# Fitting a nanobody to a lipocalin-like surface

How does a binder cover a stretch of β-sheet where oily and aromatic side chains lie among charged ones? Burying the oily groups pays, but each polar group that loses its water needs a new partner. That is our problem on the lipocalin-like domain-containing protein from Ohtaekwangia.

Here is the target: MRALPLLGFLLLFACAEKDLTDLQAAWKIDSVYNYYNGYGLMTYGSDPEIIYHFQPDGRLRMTLDKEFRYLFYELKQDTLTYTDNKSRIVEKFTVLSISDEQLALQKKKTPLFNEKRQDRYEIRYLSKVHED

And here is the starting nanobody: QVQLQESGGGLVQPGGSLRLSCAASGSTLIVLMTGWYRQDPGKGRELVALILDNGNTDYAGSVKGRFTISRDNAKNTVYLEMSSLKPEDTAVYYCNAEYALRTGFSEDFWGQGTQVTVSS

Predicted complex (target, then binder):
């Protein structure tokens, strides 16, 4: 990886390492960006709406149509990891940004062809919701 | 509700040709990509050809120049034209399509597979 301009690179890392408190809110998916080797497609949706609540006690509550399940989450630097009740990894993301209004999570995907380099990922864009 | 139906498999001699079809039904969702996978008994599925929503294609090195993937949007059908077939191309061929869901996420769907056998 070649370094970005030092100041810009540092700002990105600082934003990605920002306070766990900003993450500890309820979020919904607004859009997902799907990328494969120079081609990207943004998809939009909230139907059914999935709400992700990162609770202060380390639980992640996912709500879908009035049903909910719990996972656990951990944020270390720019890495957000979901685990089940046996500490098995369920999801792993690079946090691109956390702010009061937006959360962007990148999941790098494994190559589809074994012997070829493929730049394949998704970015989930989430917005904050109020739980009432 | 998405259903993928493969057809066109069969027995062919080395050097021969086959055309596989993957007909999709039961969805108004946006397709992100469609691929042909193949599988030998006791092994994992290997992607051999891929077509993206924009029409761009990609191939495994073992089939490049011999296989061609294409799409007919009017028929909701993706084809795999296989030529210069070799015994090592013998496998069950599966169609897989990844669709964008209304949630914003994506999901892939599989057909039941079609057998291709290349032998003299």
């Amino acid at each position: 990886m070649r370094a970005l301009p030092l100041l810009g690179f540092l700002l990105l890392f600082a934003c990605a390492e920002k306070d766990l408190t900003d993450l500890q809110a309820a979020w919904k998916i607004d859009s997902v960006y799907n990328y494969y080797n120079g081609y990207g497609l943004m998809t939009y949706g909230s139907d059914p709406e999935i709400i992700y609540h990162f609770q202060p006690d380390g639980r992640l509550r996912m709500t879908l149509d009035k049903e909910f399940r719990y996972l656990f989450y951990e944020l270390k630097q720019d890495t957000l990891t979901y685990t089940d009740n046996k500490s098995r990894i369920v999801e792993k993301f690079t946090v691109l940004s956390i702010s009061d209004e937006q959360l962007a999570l990148q999941k790098k995907k494994t190559p589809l062809f074994n012997e070829k380099r493929q730049d394949r990922y998704e970015i989930r864009y989430l917005s904050k919701v109020h739980e009432d | 509700q998405v259903q993928l139906q493969e057809s066109g498999g069969g027995l062919v001699q080395p050097g021969g040709s086959l055309r596989l079809s993957c007909a999709a039904s039961g969805s108004t969702l946006i397709v992100l990509m469609t691929g042909w996978y193949r599988q030998d008994p006791g092994k994992g599925r290997e992607l051999v050809a891929l077509i993206l929503d924009n029409g761009n294609t990609d191939y495994a090195g073992s089939v490049k120049g011999r296989f061609t993937i294409s799409r007919d949007n009017a028929k909701n059908t993706v084809y795999l034209e296989m030529s210069s077939l070799k015994p090592e191309d013998t496998a069950v061929y599966y169609c897989n399509a990844e669709y964008a869901l209304r949630t914003g996420f994506s999901e892939d769907f599989w057909g039941q597979g079609t057998q291709v056998t290349v032998s003299s």

The structures are computed, so take every effect on binding as a prediction rather than a measurement. Residues are numbered sequentially along each chain, without an antibody scheme. We compare each variant with the running best, initially the starting nanobody.

## CDR3 on the target's strands

We begin with F105L, a predicted improvement on the running best. In CDR3, F105 rests on target I29, V32 and R124; leucine keeps I29 and R124 but gives up V32. The contacts alone don't explain the gain. We carry F105L forward.

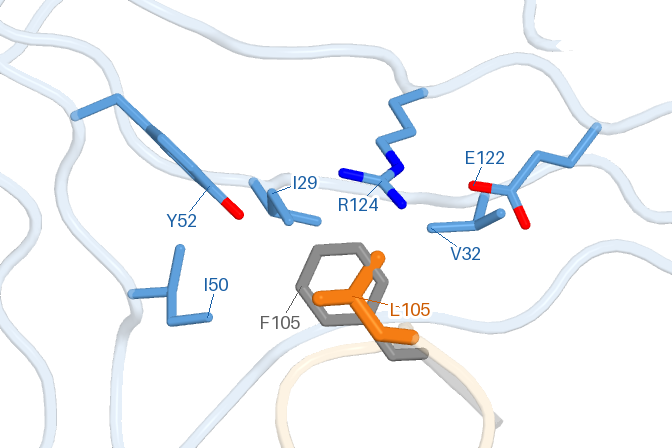
F105L beside target I29, V32 and R124, with the old side chain gray, the new one orange and target residues blue. In every panel, a dashed line is a polar contact in that particular model; the description keeps to bonds found in a majority of the models.

## CDR2 at target Y39, and CDR3 near target T43

If we make D53G, the nanobody is expected to bind about equally well. The CDR2 aspartate hydrogen-bonds to target Y39 and lies against Y39 and L41. Glycine only grazes Y39, and binder D58 also loses its hydrogen bond to target Y36. Perhaps these bonds only just repay the cost of shedding water. The running best stands.

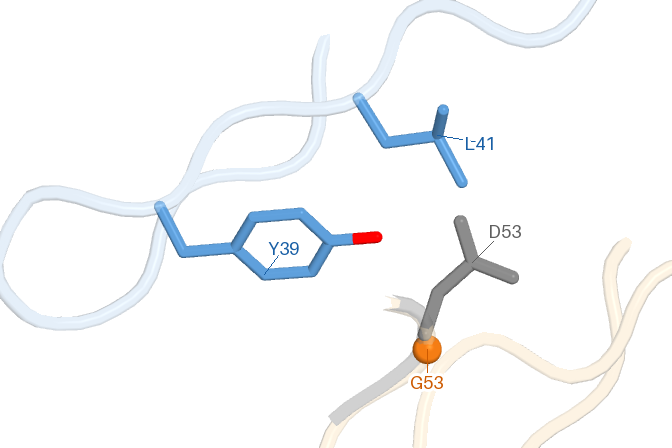
D53G beside target Y39 and L41.

Relative to the running best, L52I seems to leave modelled complex formation unaffected. Both isomers sit against target Y36 and Y39, so moving the branch point apparently matters little in this pose. We keep leucine.

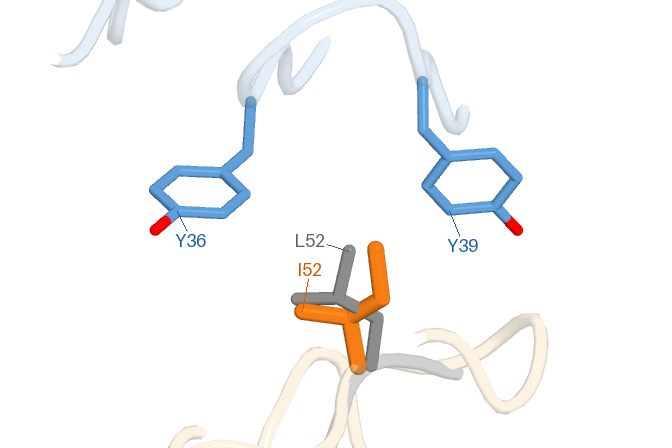
L52I with target Y36 and Y39.

Following N54W, the target is predicted to be bound less well. Asparagine rests on target Y39, while tryptophan reaches G40 and L41 too. The neighbors adjust: binder D53 loses its hydrogen bond to Y39, and binder N56 gains one, along with some packing. Touching more of the target need not mean fitting it better, and we keep asparagine.

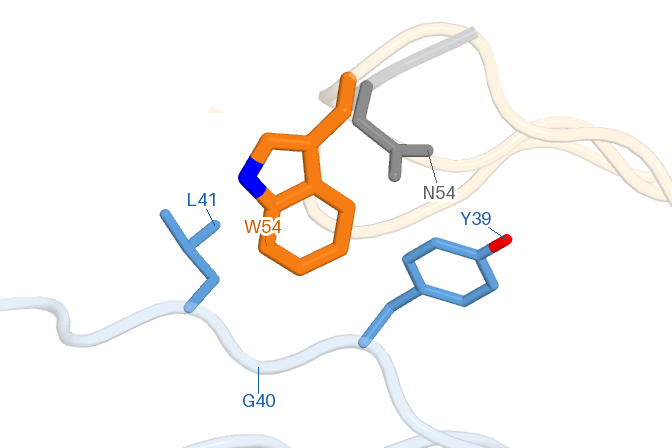
N54W near target Y39, G40 and L41.

Consider A100V together with S106T, both in CDR3: the computed affinity is about unchanged. Valine lies on target T43, just as alanine does. Serine only brushes target K109, and threonine only brushes N34 and K109. The added carbon seems to find little new to hold, so neither mutation is kept.

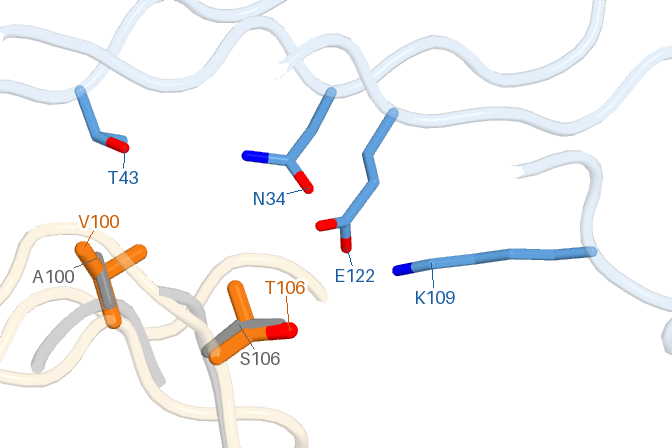
A100V and S106T with target N34, T43 and K109.

The predicted effect of N54F is weaker binding. The ring trades asparagine's contact with target Y39 for one with L41. As with tryptophan, binder N56 replaces D53 as a hydrogen-bond partner of Y39. The shared pattern suggests that a large aromatic group unsettles this part of CDR2. N54 stays.

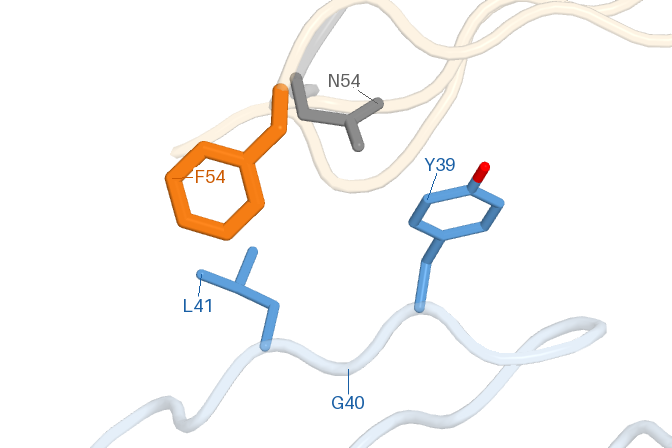
N54F near target Y39, G40 and L41.

Next comes D53G together with A100V, a predicted improvement on the running best. Glycine gives up the hydrogen bond to target Y39 and nearly all of the aspartate's packing, while position 100 moves from target T43 to N34. The whole pose shifts. In CDR1, I30 now meets target L41, L32 meets Y39, and M33 meets Y36. In exchange, binder M33 leaves target L112, and binder L47 leaves L112 and F113.

The pair plausibly lets the nanobody settle with its hydrophobic CDR1 against the target's tyrosines. We can't credit either mutation separately: D53G alone makes little difference, as does A100V alongside S106T. Both join F105L in the running best.

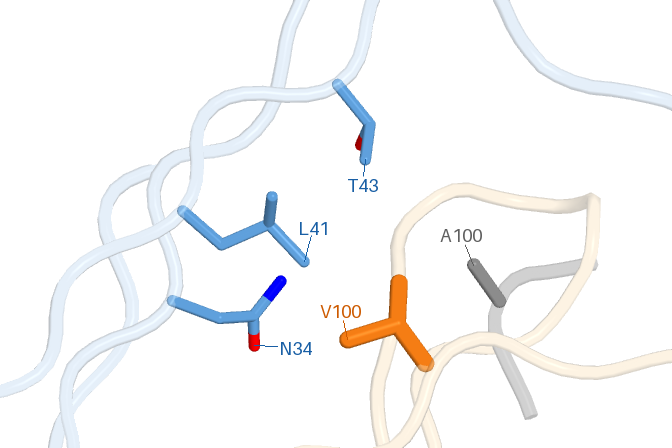
A100V with target N34, L41 and T43.

## The polar contacts of CDR3

If we make E98D, the nanobody is expected to bind far worse. The glutamate lies on target Y36 and forms salt bridges with K109 and R120. Aspartate has the same charge but is one methylene shorter, and it scarcely reaches R120. The pose shifts, returning binder L47 to target L112 and F113 while costing CDR1 its contacts with L41 and Y39. The charge apparently helps only if it arrives at the right distance. We keep E98.

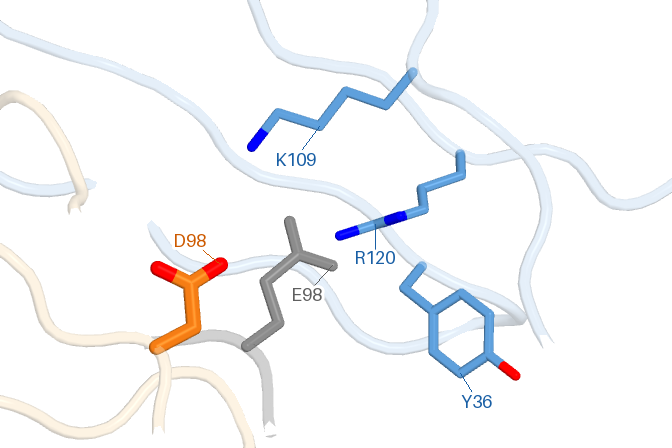
E98D with target Y36, K109 and R120.

Relative to the running best, T103L strongly disfavors the complex in the prediction. T103 makes backbone hydrogen bonds with the target loop at S46 and D47, whereas leucine merely skims V32, S46 and P48. Next door, binder R102 loses its own backbone bond and packing with D47. How can a side chain undo backbone bonds? Probably the small, β-branched threonine supports the loop shape that aligns them. Threonine stays.

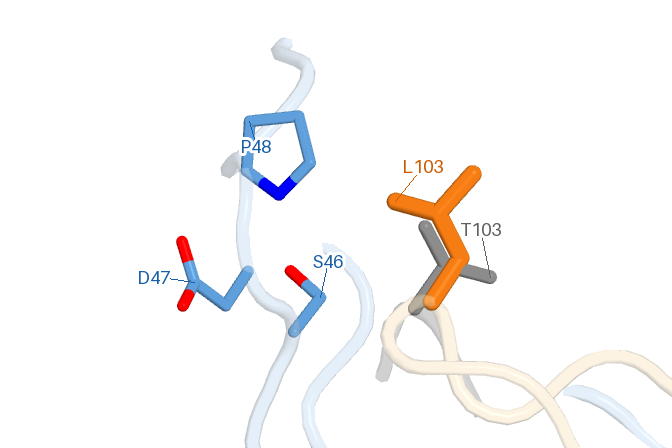
T103L beside target S46, D47 and P48.

## Around target N34, Y36 and Y39

Following L52F, we expect the target to be bound worse than by the running best. Leucine now fits against target Y36, N37 and Y39; phenylalanine keeps the tyrosines but loses N37. Elsewhere, binder L32 and L50 gain contact with Y36, and D58 pairs with target R117. But binder E98 comes off Y36, V100 comes off N34, and L47 loses a backbone bond to R117. Since isoleucine is tolerated in the earlier pose, the ring's bulk is the likely trouble. We retain L52.

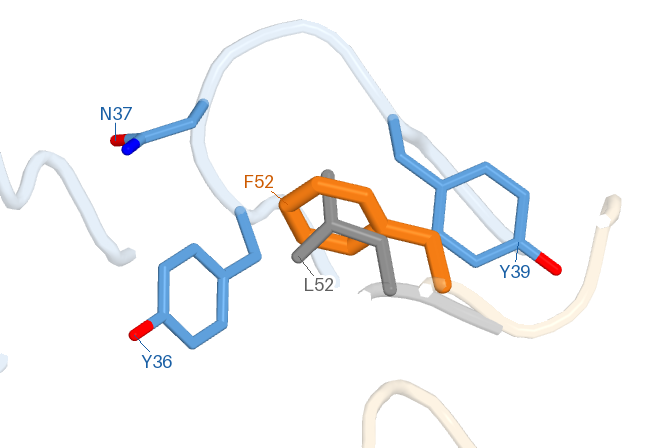
L52F with target Y36, N37 and Y39.

Consider V100W: the computed affinity falls sharply. Valine sits against target N34. Tryptophan lands on I29, V32 and R124, the patch that binder residue 105 otherwise uses, and the nanobody adopts a different pose. We can infer that the space beside N34 is too small for an indole. Valine stays.

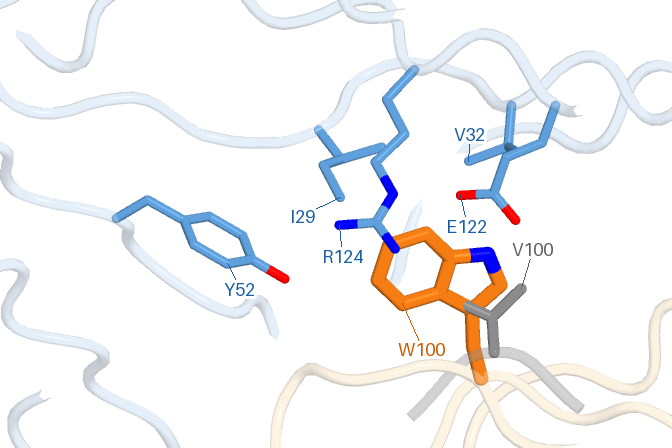
V100W with target I29, V32 and R124, the old binder superimposed on the new pose.

The predicted effect of L52I together with S106R is much weaker binding. In the running best, S106 hydrogen-bonds to target N34 and K109. The variant takes a different pose, where arginine pairs with target D47 but also presses against the like-charged R124. Binder residue 52 leaves target Y36, N37 and Y39 for T43. Arginine is the natural suspect, although L52I is tested alone only in the earlier pose, so we can't separate their effects here. Neither is kept.

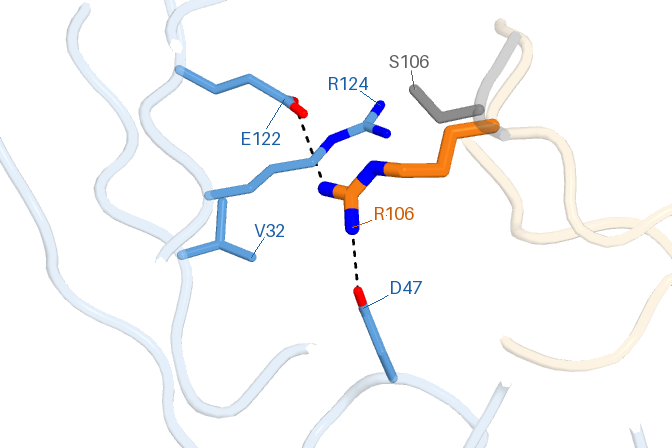
S106R with target D47, E122 and R124, the old binder superimposed on the new pose.

Next is N54G, a large predicted regression from the running best. Asparagine rests on target Y39; with glycine, the nanobody can't be placed reliably, so we have no new contacts to interpret. With G53 already present, a second glycine may leave CDR2 too flexible, besides removing a contact. Asparagine, preferred over both larger and smaller replacements, stays.

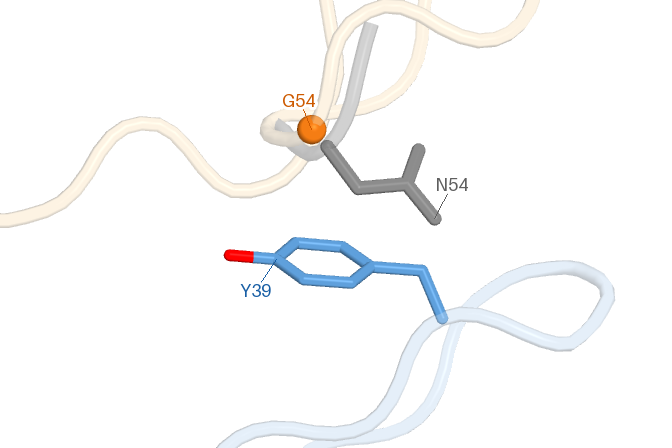
N54G near target Y39, the variant superimposed on the earlier design's pose.

If we make M33P, the nanobody is expected to bind far worse. This CDR1 methionine lies against target Y36, and the proline variant yields no trustworthy arrangement of the complex. Proline removes a long hydrophobic side chain and a backbone NH, and it restricts the chain's geometry; any of these could matter. We keep M33.

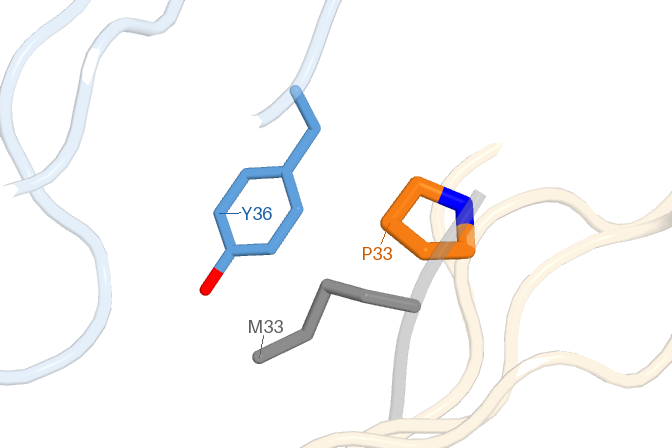
M33P beside target Y36.

## The patch around target V32 and R124

Relative to the running best, L105F seems to favor modelled complex formation. Leucine here touches target V32 and R124, while phenylalanine adds I29 and E122. Binder S106 gains a backbone hydrogen bond to E122, though binder L47 loses its bond to target R117. We keep L105F, reversing our first mutation. Leucine is preferred before D53G and A100V and phenylalanine after, which suggests that the better side chain depends on how the nanobody is seated.

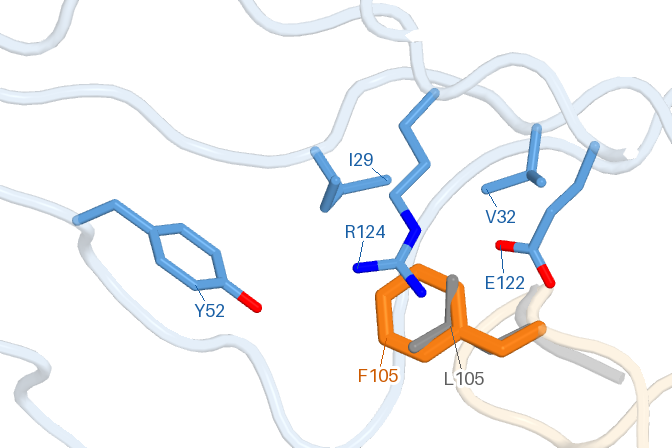
L105F with target I29, V32, E122 and R124.

## The interface as a whole

That variant is our overall best: QVQLQESGGGLVQPGGSLRLSCAASGSTLIVLMTGWYRQDPGKGRELVALILGNGNTDYAGSVKGRFTISRDNAKNTVYLEMSSLKPEDTAVYYCNAEYVLRTGFSEDFWGQGTQVTVSS

It differs from the start only by D53G and A100V, yet it is predicted to bind far better.

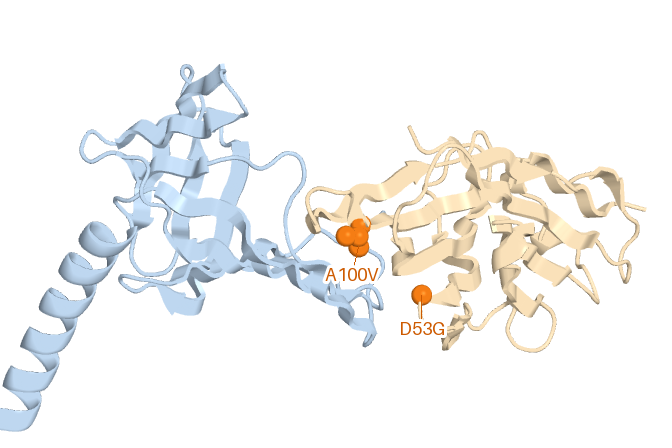
The whole complex, with the target pale blue, the binder pale orange and the side chains that differ from the start, D53G and A100V, as orange spheres.

So what does this target want? In CDR3, the predictions favor a glutamate at 98, long enough to reach target K109 and R120, and a threonine at 103, which joins R102 in backbone pairing with target D47. They favor a compact valine at 100, paired with glycine at 53 in CDR2. Position 105 takes a hydrophobic group against target I29, V32 and R124, preferably phenylalanine in this pose, and a small polar serine at 106 suits target N34 and K109.

Around target Y36, Y39 and L41, the predictions favor nonaromatic hydrophobic side chains, the binder's I30, L32, M33 and L52, with asparagine at 54. Framework residues Y37, R45 and W110 cover target F113, though no variant tests them.

The predictions argue against aromatic rings at binder positions 52 and 54, tryptophan at 100, a shorter acid at 98, leucine at 103 and possibly arginine at 106. They also disfavor proline at 33 and a second glycine at 54, each of which removes a contacting side chain while changing what the backbone can do.